Interviewer: What is the target?

Designer: It is a Kaumoebavirus protein containing an RNA polymerase subunit H/Rpb5 C-terminal domain; this sequence may be just one domain.

Interviewer: And the site, given these sequences?

Target: MDFAKHMRNNSYCLIECVDGDKKISLLILEPGSAYVKKSADFNKLLEKYGADSAELIAITKEPLNTHINNKIRKFLEDNTTRVHNYLYRVFLYDFSNSKHCTYVKLSEEEQKAVREEFLVSNQNFSKARSYDPDVIWLGVGKGNIVKIIRDSEVTGTSVAYREIV

Starting 88-residue minibinder: SSREALRIAAQEIVLAVLRADVDELLEEAKDDPEERAELKRRRERIDRLAKEAKKRRKKLGGDAFSDFRFPGGGVIVAAPAADEDDSN

Predicted starting complex, target first:
Amino acid sequence: MDFAKHMRNNSYCLIECVDGDKKISLLILEPGSAYVKKSADFNKLLEKYGADSAELIAITKEPLNTHINNKIRKFLEDNTTRVHNYLYRVFLYDFSNSKHCTYVKLSEEEQKAVREEFLVSNQNFSKARSYDPDVIWLGVGKGNIVKIIRDSEVTGTSVAYREIV
Amino acid sequence: SSREALRIAAQEIVLAVLRADVDELLEEAKDDPEERAELKRRRERIDRLAKEAKKRRKKLGGDAFSDFRFPGGGVIVAAPAADEDDSN
């Protein structure tokens, strides 16, 4: 399929997946389209795809303007959907460079065990930003702990933990 | 996982859009050798990343993409053929 032609003709691309019993909807918005310029048009996508999803992700070439962000904020007042916006440039990150460092999602029970271990050993967590390319696809929110497995030919395999901020 | 497949599909689509943008900019920049050189470097990076994304998509296999659904109003990423167990 010619995705560039489809995007130009339709002004957006929608991808859906199911993670457990939760639907995730991802919108890729054409640069310069009404959907990134006019808050009323963006709001149509929020209503059509957001309310029916546990998570809605908007991928845009440029940051969303203030009026669109206000529509998102208003939508969040009435919906439990998590809404995230990421820029096209996050996809210019070469994920194969992560071959030495793997981020792993932890269950609530696993996080509790890690927090208890750090408390007993008087350790503080290193931080990772929620918008970090290695983090944005794990489906974790701020305040959660992620596991990082680093595999180095020099030092071998190591494990670290970071708190998402 | 479904989230990794989602990321890869999104990456392939975004890279395709960016690739088309670079091609248009190259056509518009016929009289500027320095701009053309920068655009060609950007094109090479996009092509490399798209090749790696396609490679990772094939490594996940058809089952990873069988969890995707593309309702009307957008681009539909083709699911693997039915004889590849694409029945989700």
């Amino acid at each position: 399929m010619d995705f560039a032609k489809h995007m130009r003709n339709n002004s957006y691309c929608l991808i859906e997946c199911v993670d457990g019993d939760k639907k995730i909807s991802l919108l890729i918005l054409e640069p310069g389209s009404a959907y990134v310029k006019k808050s009323a048009d963006f709001n149509k996508l929020l209503e059509k795809y957001g309310a029916d999803s546990a998570e809605l992700i908007a991928i845009t070439k440029e940051p969303l303007n203030t009026h669109i962000n206000n529509k998102i904020r208003k939508f969040l007042e009435d919906n439990t959907t998590r809404v995230h916006n990421y820029l096209y440039r996050v996809f210019l990150y070469d994920f194969s460079n992560s071959k030495h460092c793997t981020y792993v999602k932890l269950s609530e029970e696993e996080q509790k065990a890690v927090r208890e271990e750090f408390l007993v050993s008087n350790q503080n967590f290193s931080k990772a930003r929620s918008y970090d390319p290695d983090v944005i696809w794990l489906g974790v929110g701020k305040g959660n702990i992620v596991k990082i497995i680093r595999d180095s030919e020099v030092t071998g395999t190591s494990v670290a933990y970071r708190e998402i901020v | 996982s479904s989230r990794e497949a989602l990321r890869i599909a999104a990456q392939e689509i975004v890279l395709a859009v960016l690739r088309a943008d670079v091609d248009e900019l190259l056509e518009e920049a016929k009289d500027d050798p320095e701009e053309r050189a920068e655009l060609k470097r950007r094109r090479e990076r996009i092509d490399r990343l798209a090749k790696e994304a396609k490679k990772r998509r094939k490594k996940l296999g058809g089952d990873a993409f069988s969890d995707f659904r593309f309702p009307g109003g957008g681009v539909i990423v083709a699911a693997p053929a039915a004889d590849e167990d694409d029945s989700n």

Designer: The binder's first helix lies across a hydrophobic surface including the target's Ile15, Leu26, Tyr88 and Phe91, with charged residues around it. Its second helix meets the target near Leu92. All structures and binding outcomes here are computed, not measured.

Interviewer: Take the binder's serine 2 to isoleucine and alanine 16 to leucine, both in the first helix.

Designer: Ser2 touches the target's Cys17 and hydrogen-bonds to its Val18 backbone; Ala16 touches its Phe3. The mutant performs about the same in silico, so the start stands. Ile2 trades the hydrogen bond for contact with Asp19, and Leu16 finds no new partner.

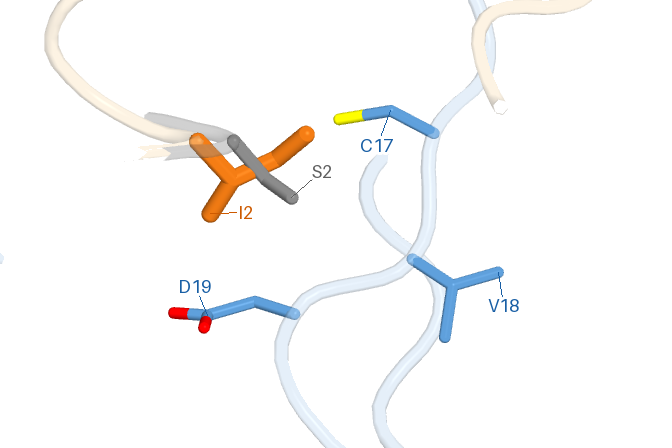
Serine 2 to isoleucine near Cys17, Val18 and Asp19, with the old side chain gray, the new orange and target residues blue. The close-ups each come from a single predicted structure, whose polar contacts are dashed; the discussion ignores those that don't recur across predictions.

Interviewer: Arginine 3 to glutamine, with arginine 45 to lysine in the second helix?

Designer: Arg3 forms salt bridges with the target's Asp19 and Glu55; Arg45 hydrogen-bonds to its Leu92 backbone. This pair underperforms in silico. Gln3 hydrogen-bonds to Asp19 but misses Glu55, and Lys45 only grazes Leu92. Either shorter side chain could be responsible.

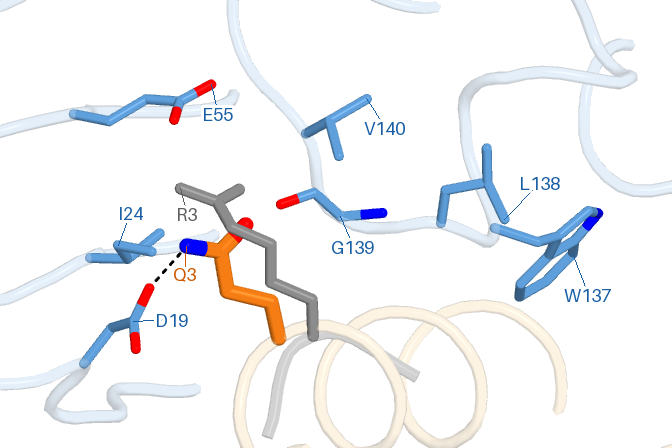
Arginine 3 to glutamine near the target's Asp19, Ile24 and Glu55.

Interviewer: Arginine 48 to lysine and aspartate 67 to glutamine?

Designer: Arg48 pairs with the target's Asp94, while Asp67, in the binder's loop, has no stable partner. The prediction hardly moves. Neither replacement holds a contact, so that salt bridge seems dispensable.

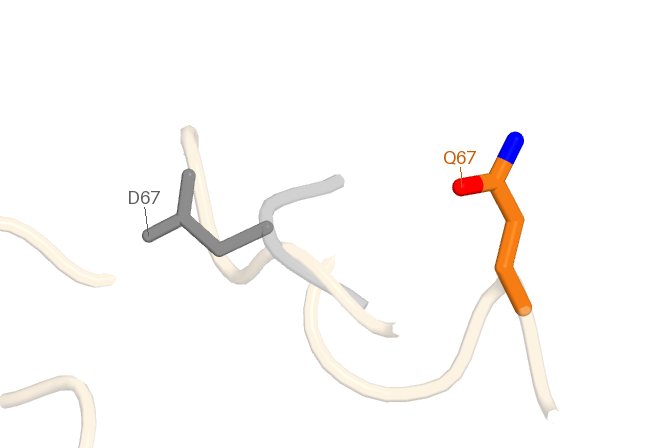
Aspartate 67 to glutamine, old binder overlaid on the new pose, with no target residue close enough to draw.

Interviewer: What about arginine 3 to phenylalanine, arginine 7 to histidine, alanine 10 to isoleucine and glycine 73 to leucine?

Designer: Besides Arg3's salt bridges, Arg7 rests on the target's Phe95 and Trp137, Ala10 on Leu26 and Phe91, and Gly73 skims Tyr12 and Tyr49. In silico, the mutant underperforms. The pose shifts, all three helix replacements touch Trp137, and Phe3 offers Asp19 no polar partner. Bulk at position 10 may displace the helix, but no mutation is isolated.

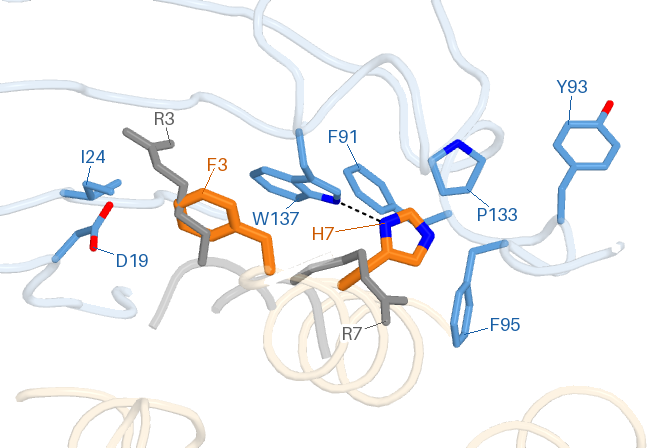
Arginine 3 to phenylalanine and arginine 7 to histidine near the target's Asp19, Phe95 and Trp137.

Interviewer: Leucine 18 to phenylalanine, arginine 45 to lysine, leucine 49 to tyrosine and phenylalanine 68 to isoleucine?

Designer: Leu18, Arg45 and Leu49 all meet the target's Leu92; Phe68 has no lasting contact. The combination underperforms the start in silico. Tyr49 adds the target's Tyr93 and Ile68 reaches Ile15, but Lys45 again drops the backbone hydrogen bond, a plausible cost.

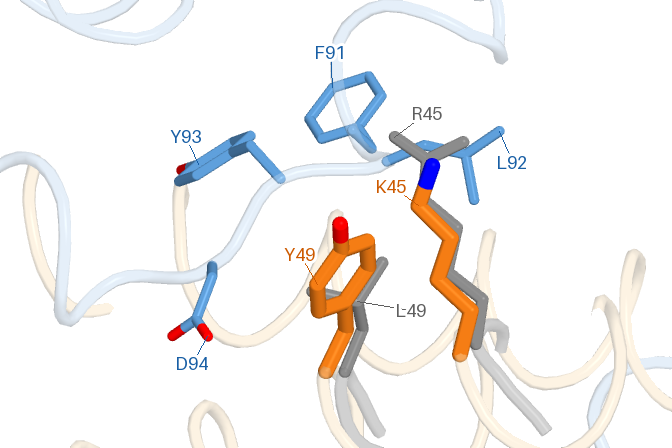
Leucine 49 to tyrosine and arginine 45 to lysine near the target's Leu92, Tyr93 and Asp94.

Interviewer: Serine 2 to isoleucine, valine 17 to threonine, aspartate 21 to glutamate and phenylalanine 68 to isoleucine?

Designer: Ser2 and Phe68 start as before. Val17 touches the target's Met7 and Tyr88, and Asp21 pairs with Lys61. This mutant outperforms the start in silico and becomes the best design so far, carrying all four mutations forward. Glu21 keeps the salt bridge and adds Pro31, Thr17 retains Tyr88, and the binder's Leu18 gains Lys61. Glutamate's reach might help, though the credit cannot be divided.

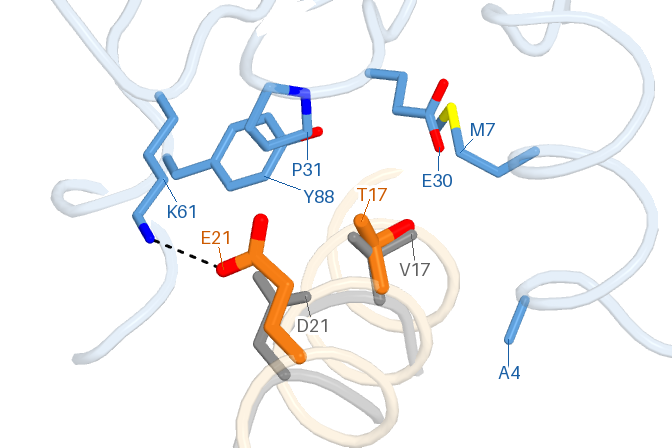
Valine 17 to threonine and aspartate 21 to glutamate near the target's Pro31, Lys61 and Tyr88.

Interviewer: In the loop, isoleucine 76 to leucine and glutamate 84 to isoleucine?

Designer: Neither original engages the target consistently. The mutant ties with the best design so far in silico and is set aside. Leu76 reaches the target's Phe3, apparently to little effect.

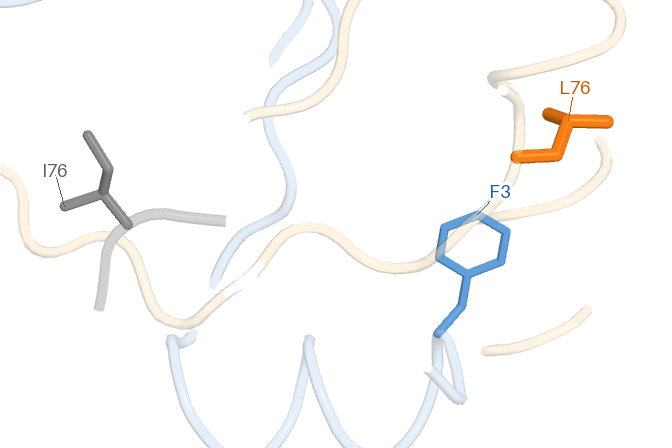
Isoleucine 76 to leucine near the target's Phe3, old binder overlaid on the new pose.

Interviewer: Glutamate 21 to aspartate, glutamate 24 to threonine, aspartate 67 to asparagine and glutamate 84 to asparagine?

Designer: Glu21 pairs with the target's Lys61, and Glu24 at least initially with Arg8. Asp67 brushes the strand around Cys17; Glu84 is free. Predicted binding is essentially unchanged. Both salt bridges are absent, suggesting these peripheral pairs contribute little.

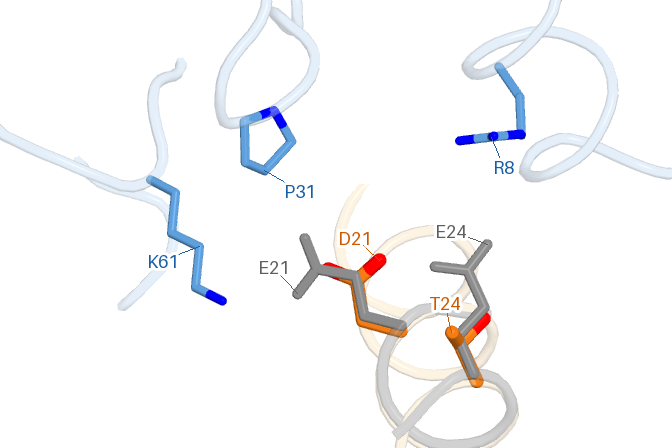
Glutamate 21 to aspartate and glutamate 24 to threonine near the target's Arg8, Pro31 and Lys61.

Interviewer: Glutamate 21 to aspartate with leucine 49 to phenylalanine?

Designer: Glu21 meets the target's Pro31 and Lys61, and Leu49 its Leu92. Performance stays level in silico. Asp21 scarcely reaches Lys61, while Phe49 spreads onto Tyr93 and Asp94. The effects may be small or may cancel.

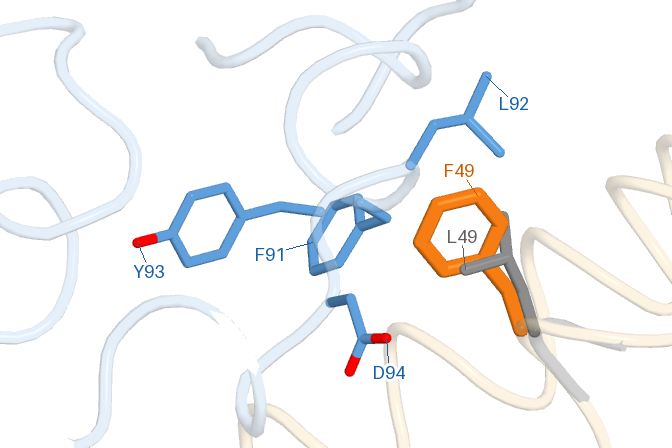
Leucine 49 to phenylalanine near the target's Leu92, Tyr93 and Asp94.

Interviewer: Arginine 7 to histidine and glutamate 52 to lysine?

Designer: Arg7 lies against the target's Trp137, and Glu52 sits near the like-charged Asp94. The computed result is a draw. His7 hydrogen-bonds to Trp137 and Lys52 forms a salt bridge with Asp94; these contacts don't explain why nothing improves.

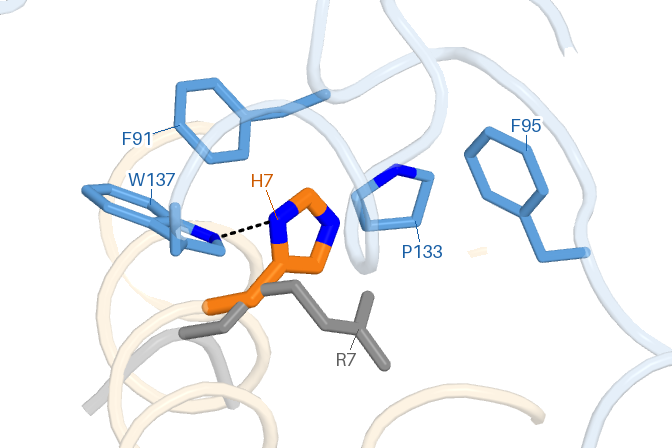
Arginine 7 to histidine near the target's Phe91, Phe95 and Trp137.

Interviewer: Threonine 17 to valine and leucine 49 to valine?

Designer: Thr17 touches the target's Tyr88, and Leu49 its Leu92. Little changes in silico. Val17 contacts Met7 instead, and Val49 nearly loses touch, so both positions look tolerant.

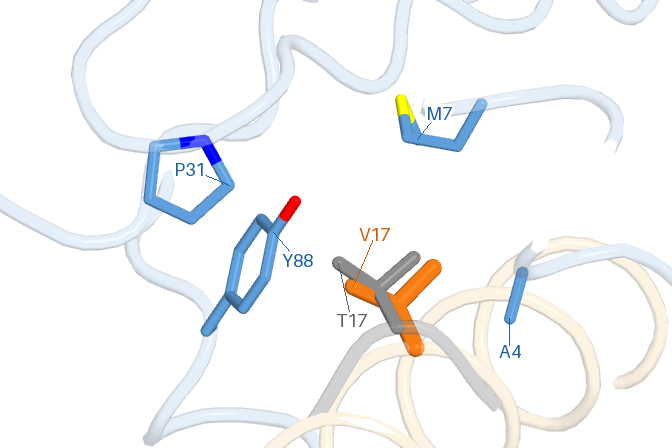
Threonine 17 to valine near the target's Met7 and Tyr88.

Interviewer: Alanine 10 to valine, valine 14 to alanine, arginine 69 to phenylalanine and alanine 81 to methionine?

Designer: Ala10 and Val14 flank the target's Phe91. Arg69 holds Glu16 through a backbone hydrogen bond and a salt bridge; Ala81 is unengaged. The mutant underperforms in silico. Val10 adds Ile28 and Ile59, but Ala14 loses Phe91, Phe69 releases Glu16, and the binder's Arg45 loses its hydrogen bond. Any of these losses might outweigh the added packing.

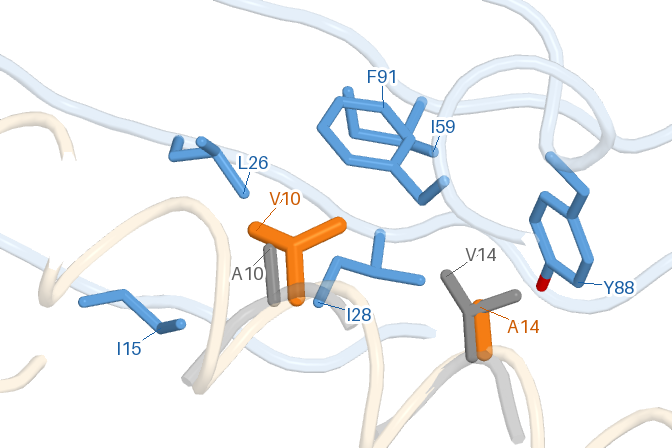
Alanine 10 to valine and valine 14 to alanine near the target's Leu26, Ile28, Tyr88 and Phe91.

Interviewer: Isoleucine 8 to valine, leucine 49 to isoleucine, valine 75 to threonine and alanine 78 to threonine?

Designer: Leu49 contacts the target's Leu92, Val75 grazes Leu14, and the others have no steady partner. In silico it is another tie. Ile49 adds Tyr93, while the rest stay off the interface, which probably limits their influence.

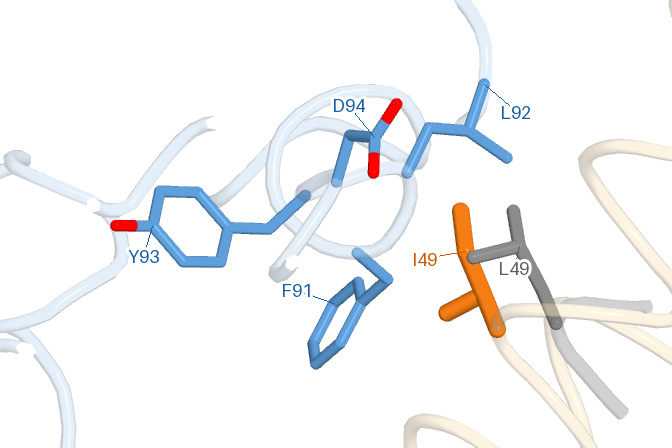
Leucine 49 to isoleucine near the target's Leu92 and Tyr93.

Interviewer: Arginine 3 to tryptophan and phenylalanine 70 to isoleucine?

Designer: Arg3 bridges the target's Asp19 and Glu55 and touches Trp137, but lies near the positive Arg82. Phe70 touches Phe3 and Ile15. The pair outperforms the best design so far in silico, and both mutations are kept. Trp3 hydrogen-bonds to Asp19 and nestles against Ile24, Glu55, Ile57 and Trp137 through Gly139. Tryptophan combines a broad ring with a hydrogen-bond donor, whereas glutamine and phenylalanine each lack one of those. That is a likely explanation, though Ile70, still on Ile15, may contribute.

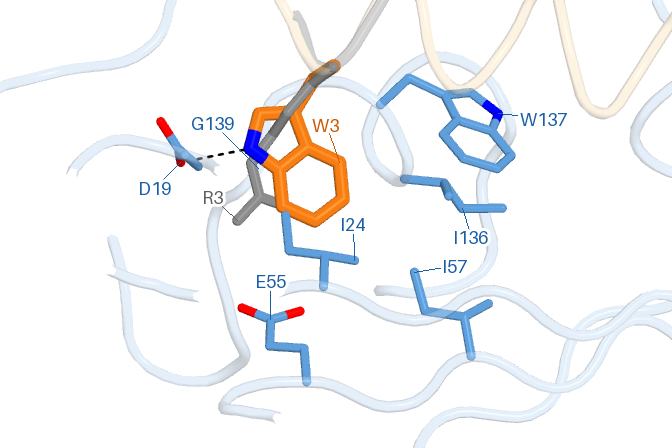
Arginine 3 to tryptophan near the target's Asp19, Ile24, Ile57 and Trp137.

Interviewer: Arginine 7 to lysine, leucine 15 to lysine, alanine 16 to histidine and leucine 18 to valine?

Designer: Arg7 touches the target's Phe95 and Trp137, Leu15 skims Phe91 and Leu92, Ala16 meets Phe3, and Leu18 meets Lys61 and Tyr88. This mutant underperforms by a wide margin in silico. Lys7 loses Phe95, Val18 loses Lys61, and the binder's Arg45 hydrogen bond disappears. Thinner packing and a charge beside hydrophobic residues may both hurt.

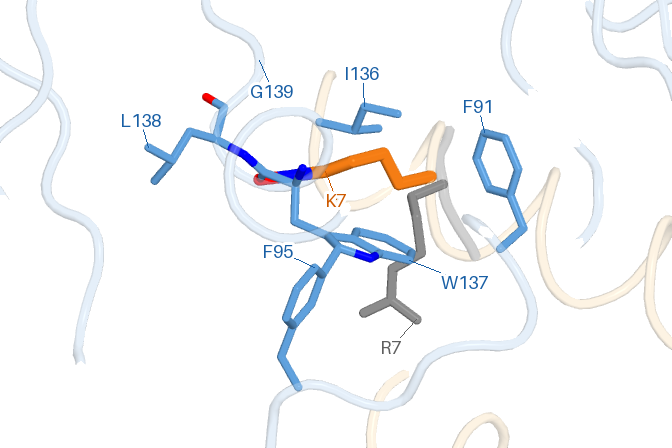
Arginine 7 to lysine near the target's Phe95 and Trp137.

Interviewer: Leucine 6 to glutamate and glutamate 21 to asparagine?

Designer: Leu6 sits among the target's Ile15, Cys17, Leu26 and Trp137; Glu21 pairs with Lys61. In silico, the mutant underperforms severely. The pose shifts, Glu6 loses Leu26 and Trp137, Asn21 lets go, and the binder's Trp3 loses its hydrogen bond. Since losing the Lys61 bridge was tolerated before, charge in a hydrophobic patch is the likelier cause.

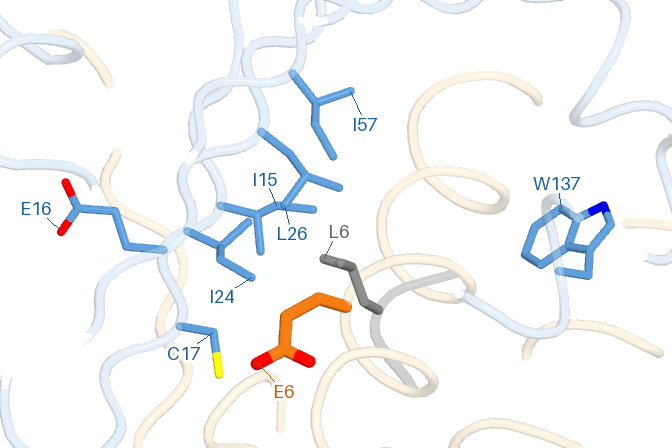
Leucine 6 to glutamate near the target's Ile15, Cys17, Leu26 and Trp137.

Interviewer: Which design is best overall?

Designer: The one with Ile2, Trp3, Thr17, Glu21, Ile68 and Ile70. It far outperforms the start in silico, with a confidently predicted interface.

Its sequence: SIWEALRIAAQEIVLATLRAEVDELLEEAKDDPEERAELKRRRERIDRLAKEAKKRRKKLGGDAFSDIRIPGGGVIVAAPAADEDDSN

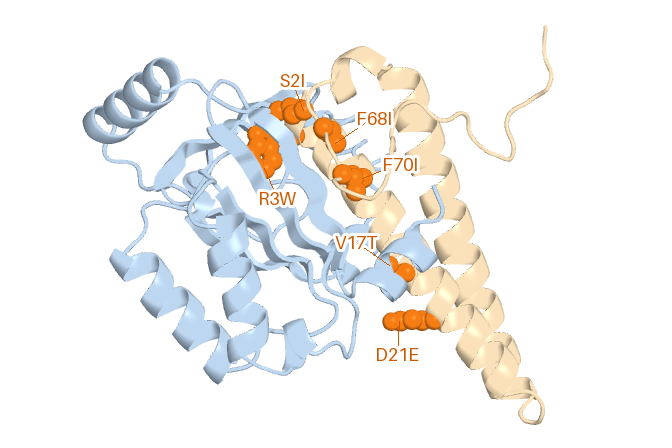
The final complex, target pale blue and binder pale orange, with side chains that differ from the start as orange spheres.

Interviewer: What does this target want from a binder?

Designer: The predictions favor a hydrophobic helix face, with the binder's Leu6, Ala10, Ile13 and Val14 covering the target's Ile15, Leu26, Ile28 and Phe91. They favor a large, hydrogen-bonding aromatic at binder position 3, between the target's Asp19 and Trp137. The binder's Arg7, Gln11, Leu18, Arg45 and Arg69 look worth keeping for their packing or backbone hydrogen bonds. Positions 17, 21 and 49 are more forgiving, and peripheral salt bridges seem to add little. Avoid charge at position 6, and be wary of enlarging 10, shrinking 14 or 18, or putting lysine at 45, though each was tried only alongside other mutations.